Q: The target is a STAS domain-containing protein from Micromonospora: MAQVSGAHFVITLLISPRRPSALIRLAGEIDMEADPALSGVVERLSIIAPTEVVVDLADVTFASSALPSFLARAHIALAADSALVVCRPGGSILRLLRITNMEELVTLRPDLPVAEDWTPSSAASLIAPSSAPTAPGSTSPC
The starting minibinder is: SLEEEYESLLSALKNFGSYSNSELFNVGVQAAKLFQKNKDESRGYRREFKEEAKKQKEEVEKSDEDDEEKKDKLLAFEFVLDLL

This is the structural model for those sequences.
């Protein structure tokens, strides 16, 4: 689990131990001040190479073009057959995502998938141990 | 070719008035994909594309269009600039 925060935002990255998937939780105001942190997440996604990424927006209170830009960069960084799912956008955030054509790049959902798949105790990497942020006590087979 | 694909995208960016805002978002995504695939060869193209997007954004900011129409166009150029 990795977390980056600024004055008005928090970004959390969780890795599933059971499948090659990642959960990204965004909170607060997602604007240009968040862009360095969002770029760091994209870089980590390129390294982890998950086949499923869930982005949870339930706690996002405001977003600029930085949010749809991050989603587009994540889409570009992931393999073509990977799933990028965006969950729980508020009304204004959903409107932003539709205006920016994000439905062409991501799957929008009103609810998270079953939460038990994203707990820190179940976060393990299908890649080499300790080279990626994973929950303690979990390792992928090598 | 890289040059032909780039020139098509740059032309689309320069003529944004002929495209819907939806098409401009797609042009940005296609440009980002082109530059990612050709990192070393496209560094100058990427810089030029960003400069053109900044120019177009400034022109929209100064236009007499309704605030609603300005908002959508500005969002598109901000998206392109943030993406690249």
């Amino acid at each position: 689990m990795a977390q980056v925060s600024g004055a008005h935002f928090v970004i959390t990255l969780l890795i599933s131990p059971r499948r090659p998937s990642a959960l990204i939780r965004l909170a607060g105001e997602i604007d240009m001040e968040a862009d360095p942190a969002l770029s760091g997440v994209v870089e980590r996604l390129s390294i982890i190479a998950p086949t499923e990424v869930v982005v949870d927006l339930a706690d996002v209170t405001f977003a600029s073009s930085a949010l749809p830009s991050f989603l587009a960069r994540a889409h570009i960084a992931l393999a073509a057959d990977s799933a990028l799912v965006v969950c729980r956008p508020g009304g204004s955030i959903l409107r932003l995502l539709r205006i920016t054509n994000m439905e062409e790049l991501v799957t929008l959902r009103p609810d998270l998938p079953v939460a038990e798949d994203w707990t820190p105790s179940s976060a393990a990497s299908l890649i080499a141990p300790s080279s990626a942020p994973t929950a303690p006590g979990s390792t992928s087979p090598c | 070719s890289l040059e032909e694909e780039y020139e098509s995208l740059l032309s689309a960016l320069k003529n944004f008035g002929s495209y819907s805002n939806s098409e401009l978002f797609n042009v940005g995504v296609q440009a980002a994909k082109l530059f990612q695939k050709n990192k070393d060869e496209s560094r100058g193209y990427r810089r030029e594309f960003k400069e053109e997007a900044k120019k177009q954004k400034e022109e929209v900011e100064k236009s007499d269009e309704d605030d609603e129409e300005k908002k959508d166009k500005l969002l598109a150029f901000e998206f392109v600039l943030d993406l690249l």
Where do they meet?

A: Binder helices 2 and 4 lie against a mostly helical target surface, running from Ser65 to Ile76 and from Leu96 to Leu105, with Met32 nearby. Every structure and binding effect described here is computed, not measured.

Q: Is a gain, a loss or no change predicted from L75M?

A: A loss. The binder's Leu75, in helix 4, rests against target Ser65, Leu96 and Thr100. Methionine keeps Leu96 and reaches Ile99 but leaves the other two, suggesting that branched leucine fits better.

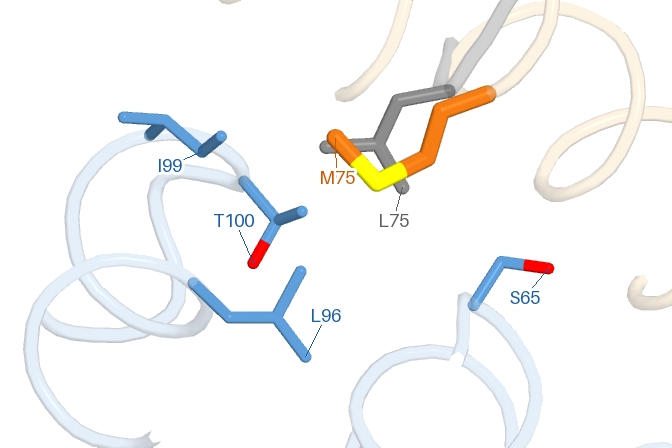
L75M beside target Ser65, Leu96, Ile99 and Thr100, with the old side chain gray, the new one orange and target residues blue. Dashes in these pictures mark polar contacts in a single prediction; the description keeps to bonds found in a majority of the models.

Q: Is predicted binding preserved with V29M and F79I together?

A: No, it's reduced. In helix 2, Met29 adds target Ile76 to valine's contact with Leu105. In helix 4, Phe79 covers target Pro68, Ser69, Ala72 and Met102, whereas isoleucine meets only Pro68 and Thr100. Losing the broad ring may be the cost, though neither mutation is isolated.

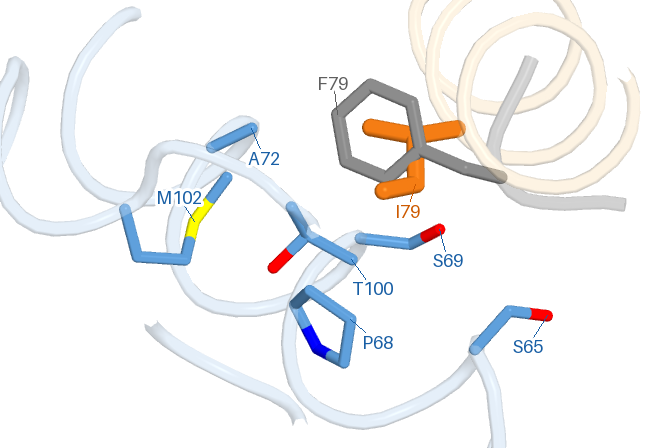
F79I among target Pro68, Ser69, Ala72, Thr100 and Met102.

Q: Assume L75A and L83Q were introduced. Is binding predicted to drop?

A: Yes, sharply, and no reliable bound arrangement emerges. The binder's Leu83 normally lies against target Ala72 and Arg73. Making it polar while shortening Leu75 probably weakens two hydrophobic contacts at once.

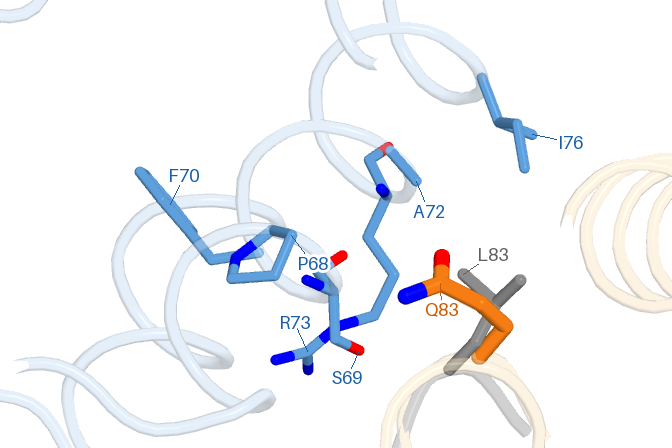
L83Q near target Ser69, Ala72 and Arg73, with the variant laid onto the earlier design's pose.

Q: How would you classify the predicted effect of N38Y on binding?

A: Essentially unchanged. This binder loop position makes no lasting target contact as asparagine or tyrosine. The starting design remains the current lead.

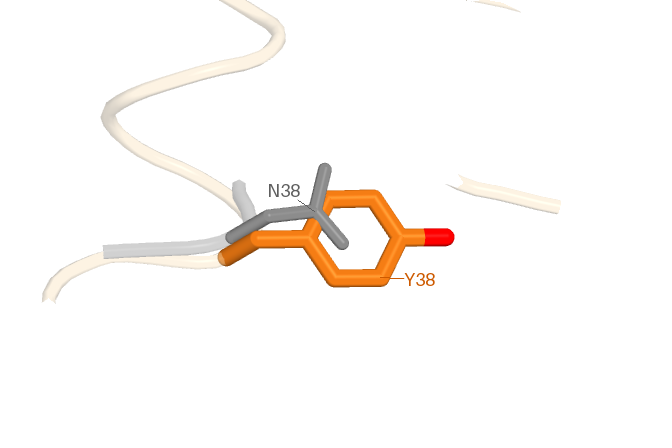
N38Y, with no target residue close enough to draw.

Q: Gain, loss or no change from L83D?

A: A large predicted loss, with no dependable docking. Aspartate might seem a good partner for target Arg73, but the binder's leucine appears to supply nonpolar contact with that residue and Ala72, which a short, charged group cannot replace.

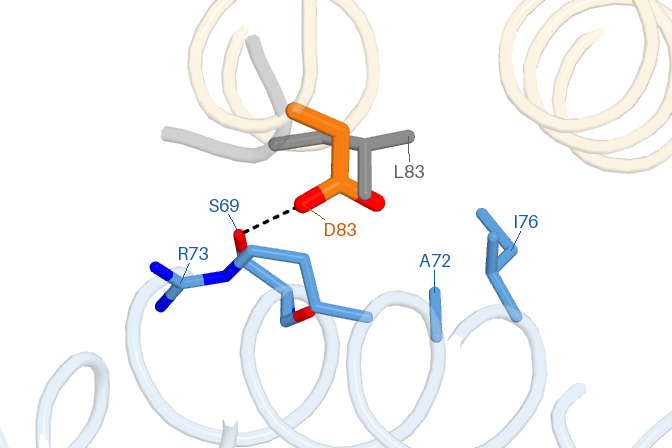
L83D beside target Ser69, Ala72, Arg73 and Ile76.

Q: Does binding hold up in the variant with D72E and F79W?

A: No, it's predicted to fall steeply, and the binder's placement becomes uncertain. Its Asp72, in helix 4, has no stable target contact to lose. Tryptophan may be too bulky for the site of Phe79, but the two effects can't be separated.

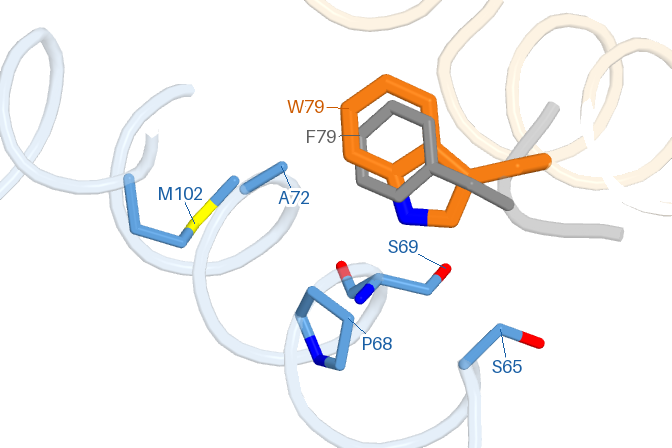
F79W among target Ser65, Pro68, Ser69, Ala72 and Met102.

Q: Suppose A32V and K33F go in. Is binding expected to drop?

A: Yes, greatly, leaving no trustworthy complex. In binder helix 2, Ala32 grazes target Ile76 and Lys33 leans on it. Branching at one position and a rigid ring at the next could crowd that spot.

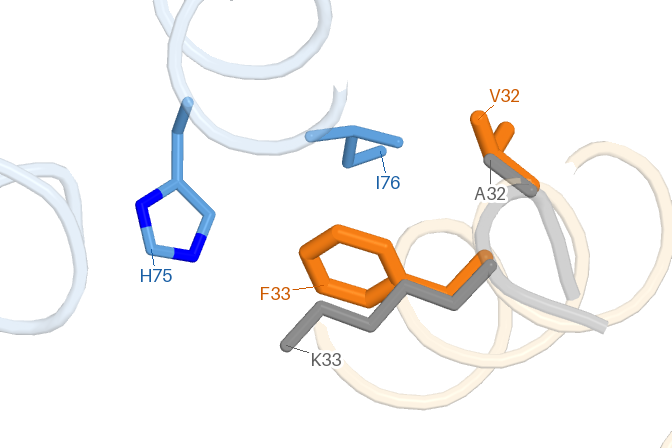
K33F and A32V near target His75 and Ile76, with the variant laid onto the earlier design's pose.

Q: With A32F and Q36M, is predicted binding increased, decreased or unchanged?

A: Decreased. The binder's Phe32 reaches target Arg73 and Ile76, but Met36 gives up glutamine's contact with Ile76, and binder Leu83 loses target Ala72. The new ring may be displacing useful contacts.

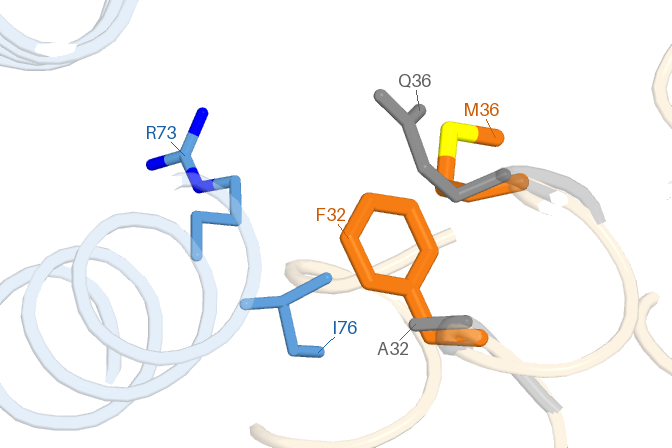
A32F and Q36M with target Arg73 and Ile76.

Q: Is D72Y a predicted gain, a loss or neither?

A: A gain. Where the binder's aspartate has no steady partner, tyrosine lies against target Ile99, plausibly extending the hydrophobic interface. This variant becomes the current lead.

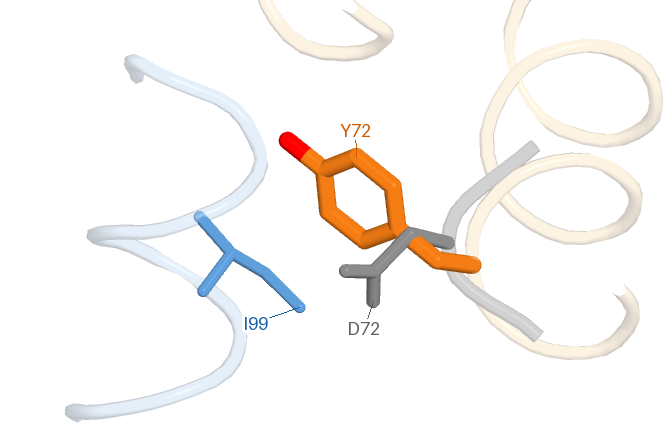
D72Y beside target Ile99.

Q: Is that binding preserved with Y72E and L83V?

A: No, it's predicted to be much weaker, with no convincing bound position. Glutamate removes the ring that meets target Ile99, and valine may be too short to cover target Ala72 and Arg73. Either could be responsible.

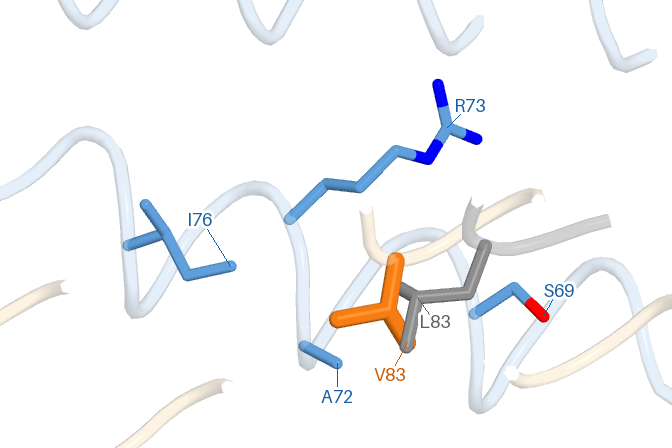
L83V near target Ser69, Ala72, Arg73 and Ile76.

Q: Assume S22Y and F25W instead. Is a drop predicted?

A: Yes, a large one, and the binder can't be placed reliably. In its helix 2, Ser22 makes a backbone hydrogen bond with target Asn101, and Phe25 sits against Thr100. Enlarging both may overfill this end of the interface.

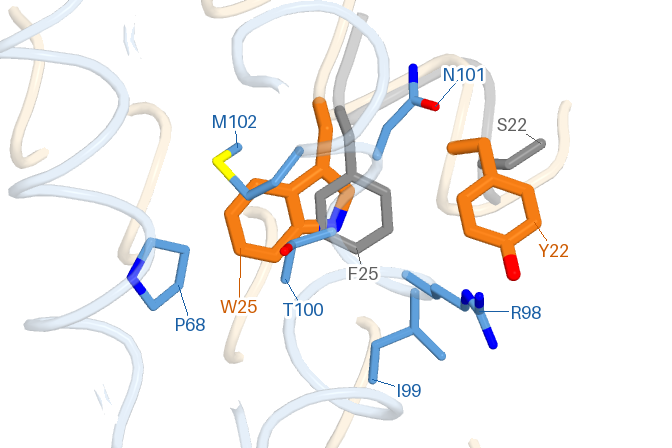
F25W and S22Y near target Ile99, Thr100, Asn101 and Met102.

Q: How would you classify F79Y combined with L83F?

A: Predicted binding is greatly decreased, with no settled arrangement. These binder positions share target Ser69 and Ala72, so an added hydroxyl and a second ring may compete for limited room.

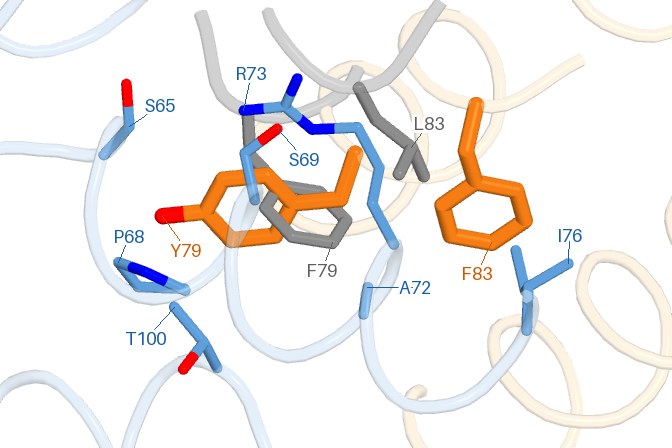
F79Y and L83F near target Pro68, Ser69, Ala72 and Arg73.

Q: Gain, loss or no change from N26V with D82E?

A: A large predicted loss. In binder helix 2, Asn26 hydrogen-bonds to target Asn101, which valine only brushes. In helix 4, Glu82 keeps aspartate's hydrogen bond to target Ser65 and its like-charge proximity to Asp35, trading a backbone bond with Ser69 for one with Ala66. The missing Asn101 bond may matter, but these contacts don't clearly explain so large a fall.

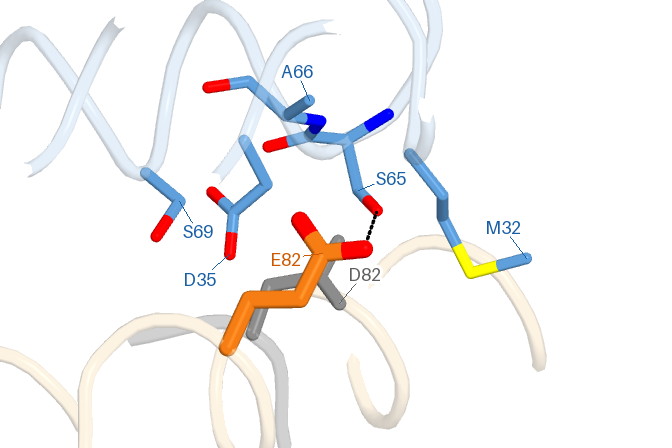
D82E among target Asp35, Ser65, Ala66 and Ser69.

Q: Is predicted binding preserved with F79V and D82R?

A: No, it's reduced. The binder's Arg82 forms a salt bridge with target Asp35 and still bonds to Ser65. However, Val79 reaches only target Ser65 and Pro68, and binder Ser22 loses its bond to Asn101. The missing ring may outweigh the better charge pairing.

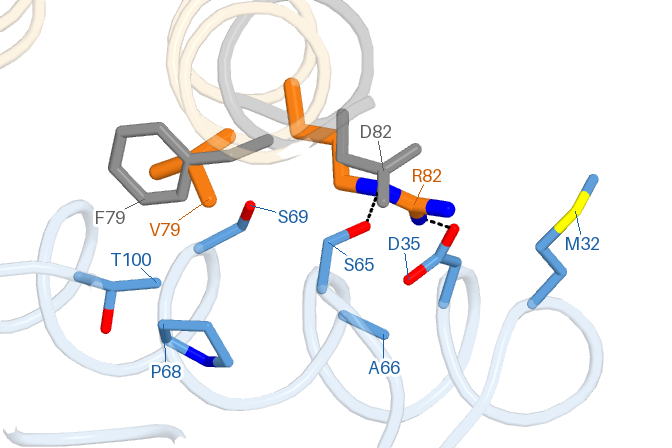
D82R and F79V near target Asp35, Ser65, Pro68 and Ser69.

Q: If L75R were introduced, would binding be expected to drop?

A: Yes, heavily, with no credible docking. In the current lead, Leu75 touches target Ser65, Leu96 and Ile99. A long, charged side chain probably suits this largely nonpolar patch poorly.

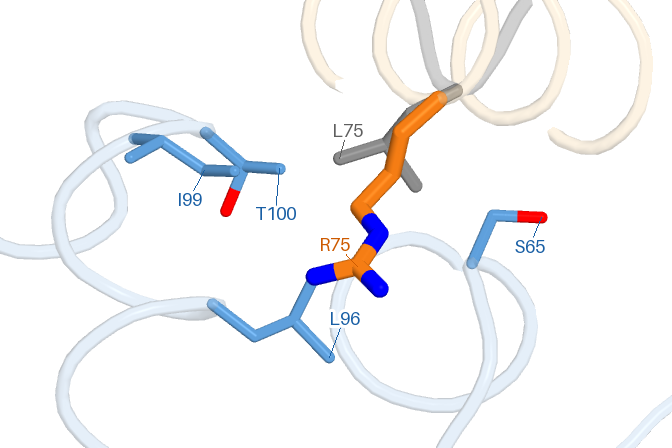
L75R near target Ser65, Leu96, Ile99 and Thr100.

Q: Do N21V and E78D leave predicted binding increased, decreased or unchanged?

A: Greatly increased, though the contacts don't explain it. Binder position 21, in helix 2, has no steady target contact before or after, and position 78, in helix 4, only skims target Ser65 with either acid. Binder Gln36 even loses target Ile76. Both mutations join D72Y in the current lead, and neither can be credited alone.

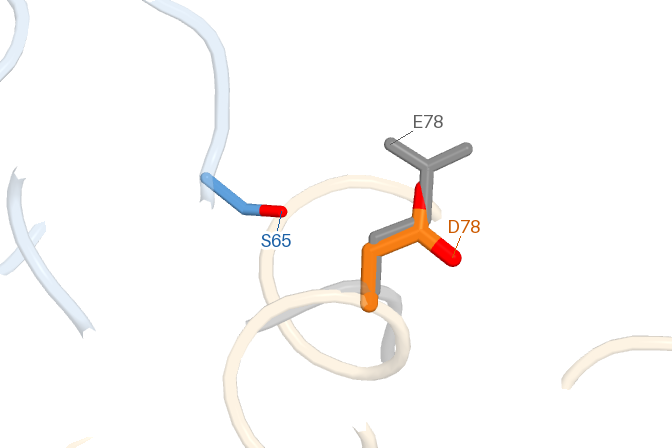
E78D near target Ser65.

Q: Is a gain, a loss or no change expected from S22K?

A: Essentially no change. The binder's lysine rests against target Asn101 in place of serine's backbone hydrogen bond, apparently an even trade. The current lead keeps serine.

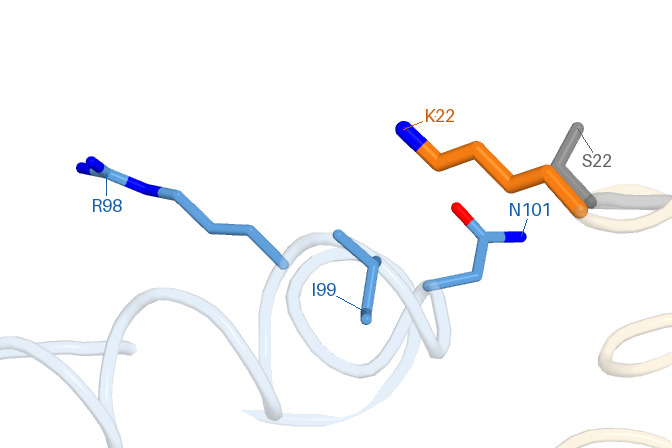
S22K near target Arg98, Ile99 and Asn101.

Q: Which design comes out best overall?

A: The one carrying N21V, D72Y and E78D, which is predicted to bind far better than the start, with a confidently modelled interface: SLEEEYESLLSALKNFGSYSVSELFNVGVQAAKLFQKNKDESRGYRREFKEEAKKQKEEVEKSDEDDEEKKYKLLAFDFVLDLL

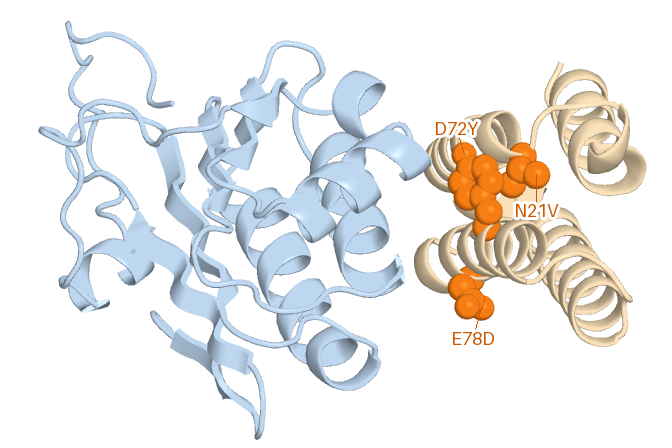
The whole final complex, with the target pale blue, the binder pale orange and side chains that differ from the start as orange spheres.

Q: What does this target want from a binder?

A: The predictions favor a hydrophobic stripe along binder helix 4. Tyr72 meets target Ile99 and hydrogen-bonds to its backbone, Leu75 covers Leu96, Ile99 and Thr100, Phe79 spans Pro68, Ser69, Ala72 and Met102, and Leu83 lies against Ala72 and Arg73. Alongside, binder Asp82 hydrogen-bonds to target Ser65.

On helix 2, they favor keeping Phe25 and Val29 against target Thr100 and Leu105, Lys33 by His75 and Ile76, and polar contact with Asn101. Binder Val21 and Asp78 are favored as a pair, for unclear reasons.

The predictions argue against arginine or methionine at binder position 75 and aspartate at 83. Replacing Phe79 or adding bulk at 25, 32 or 33 also fares poorly, though that evidence comes only from paired mutations.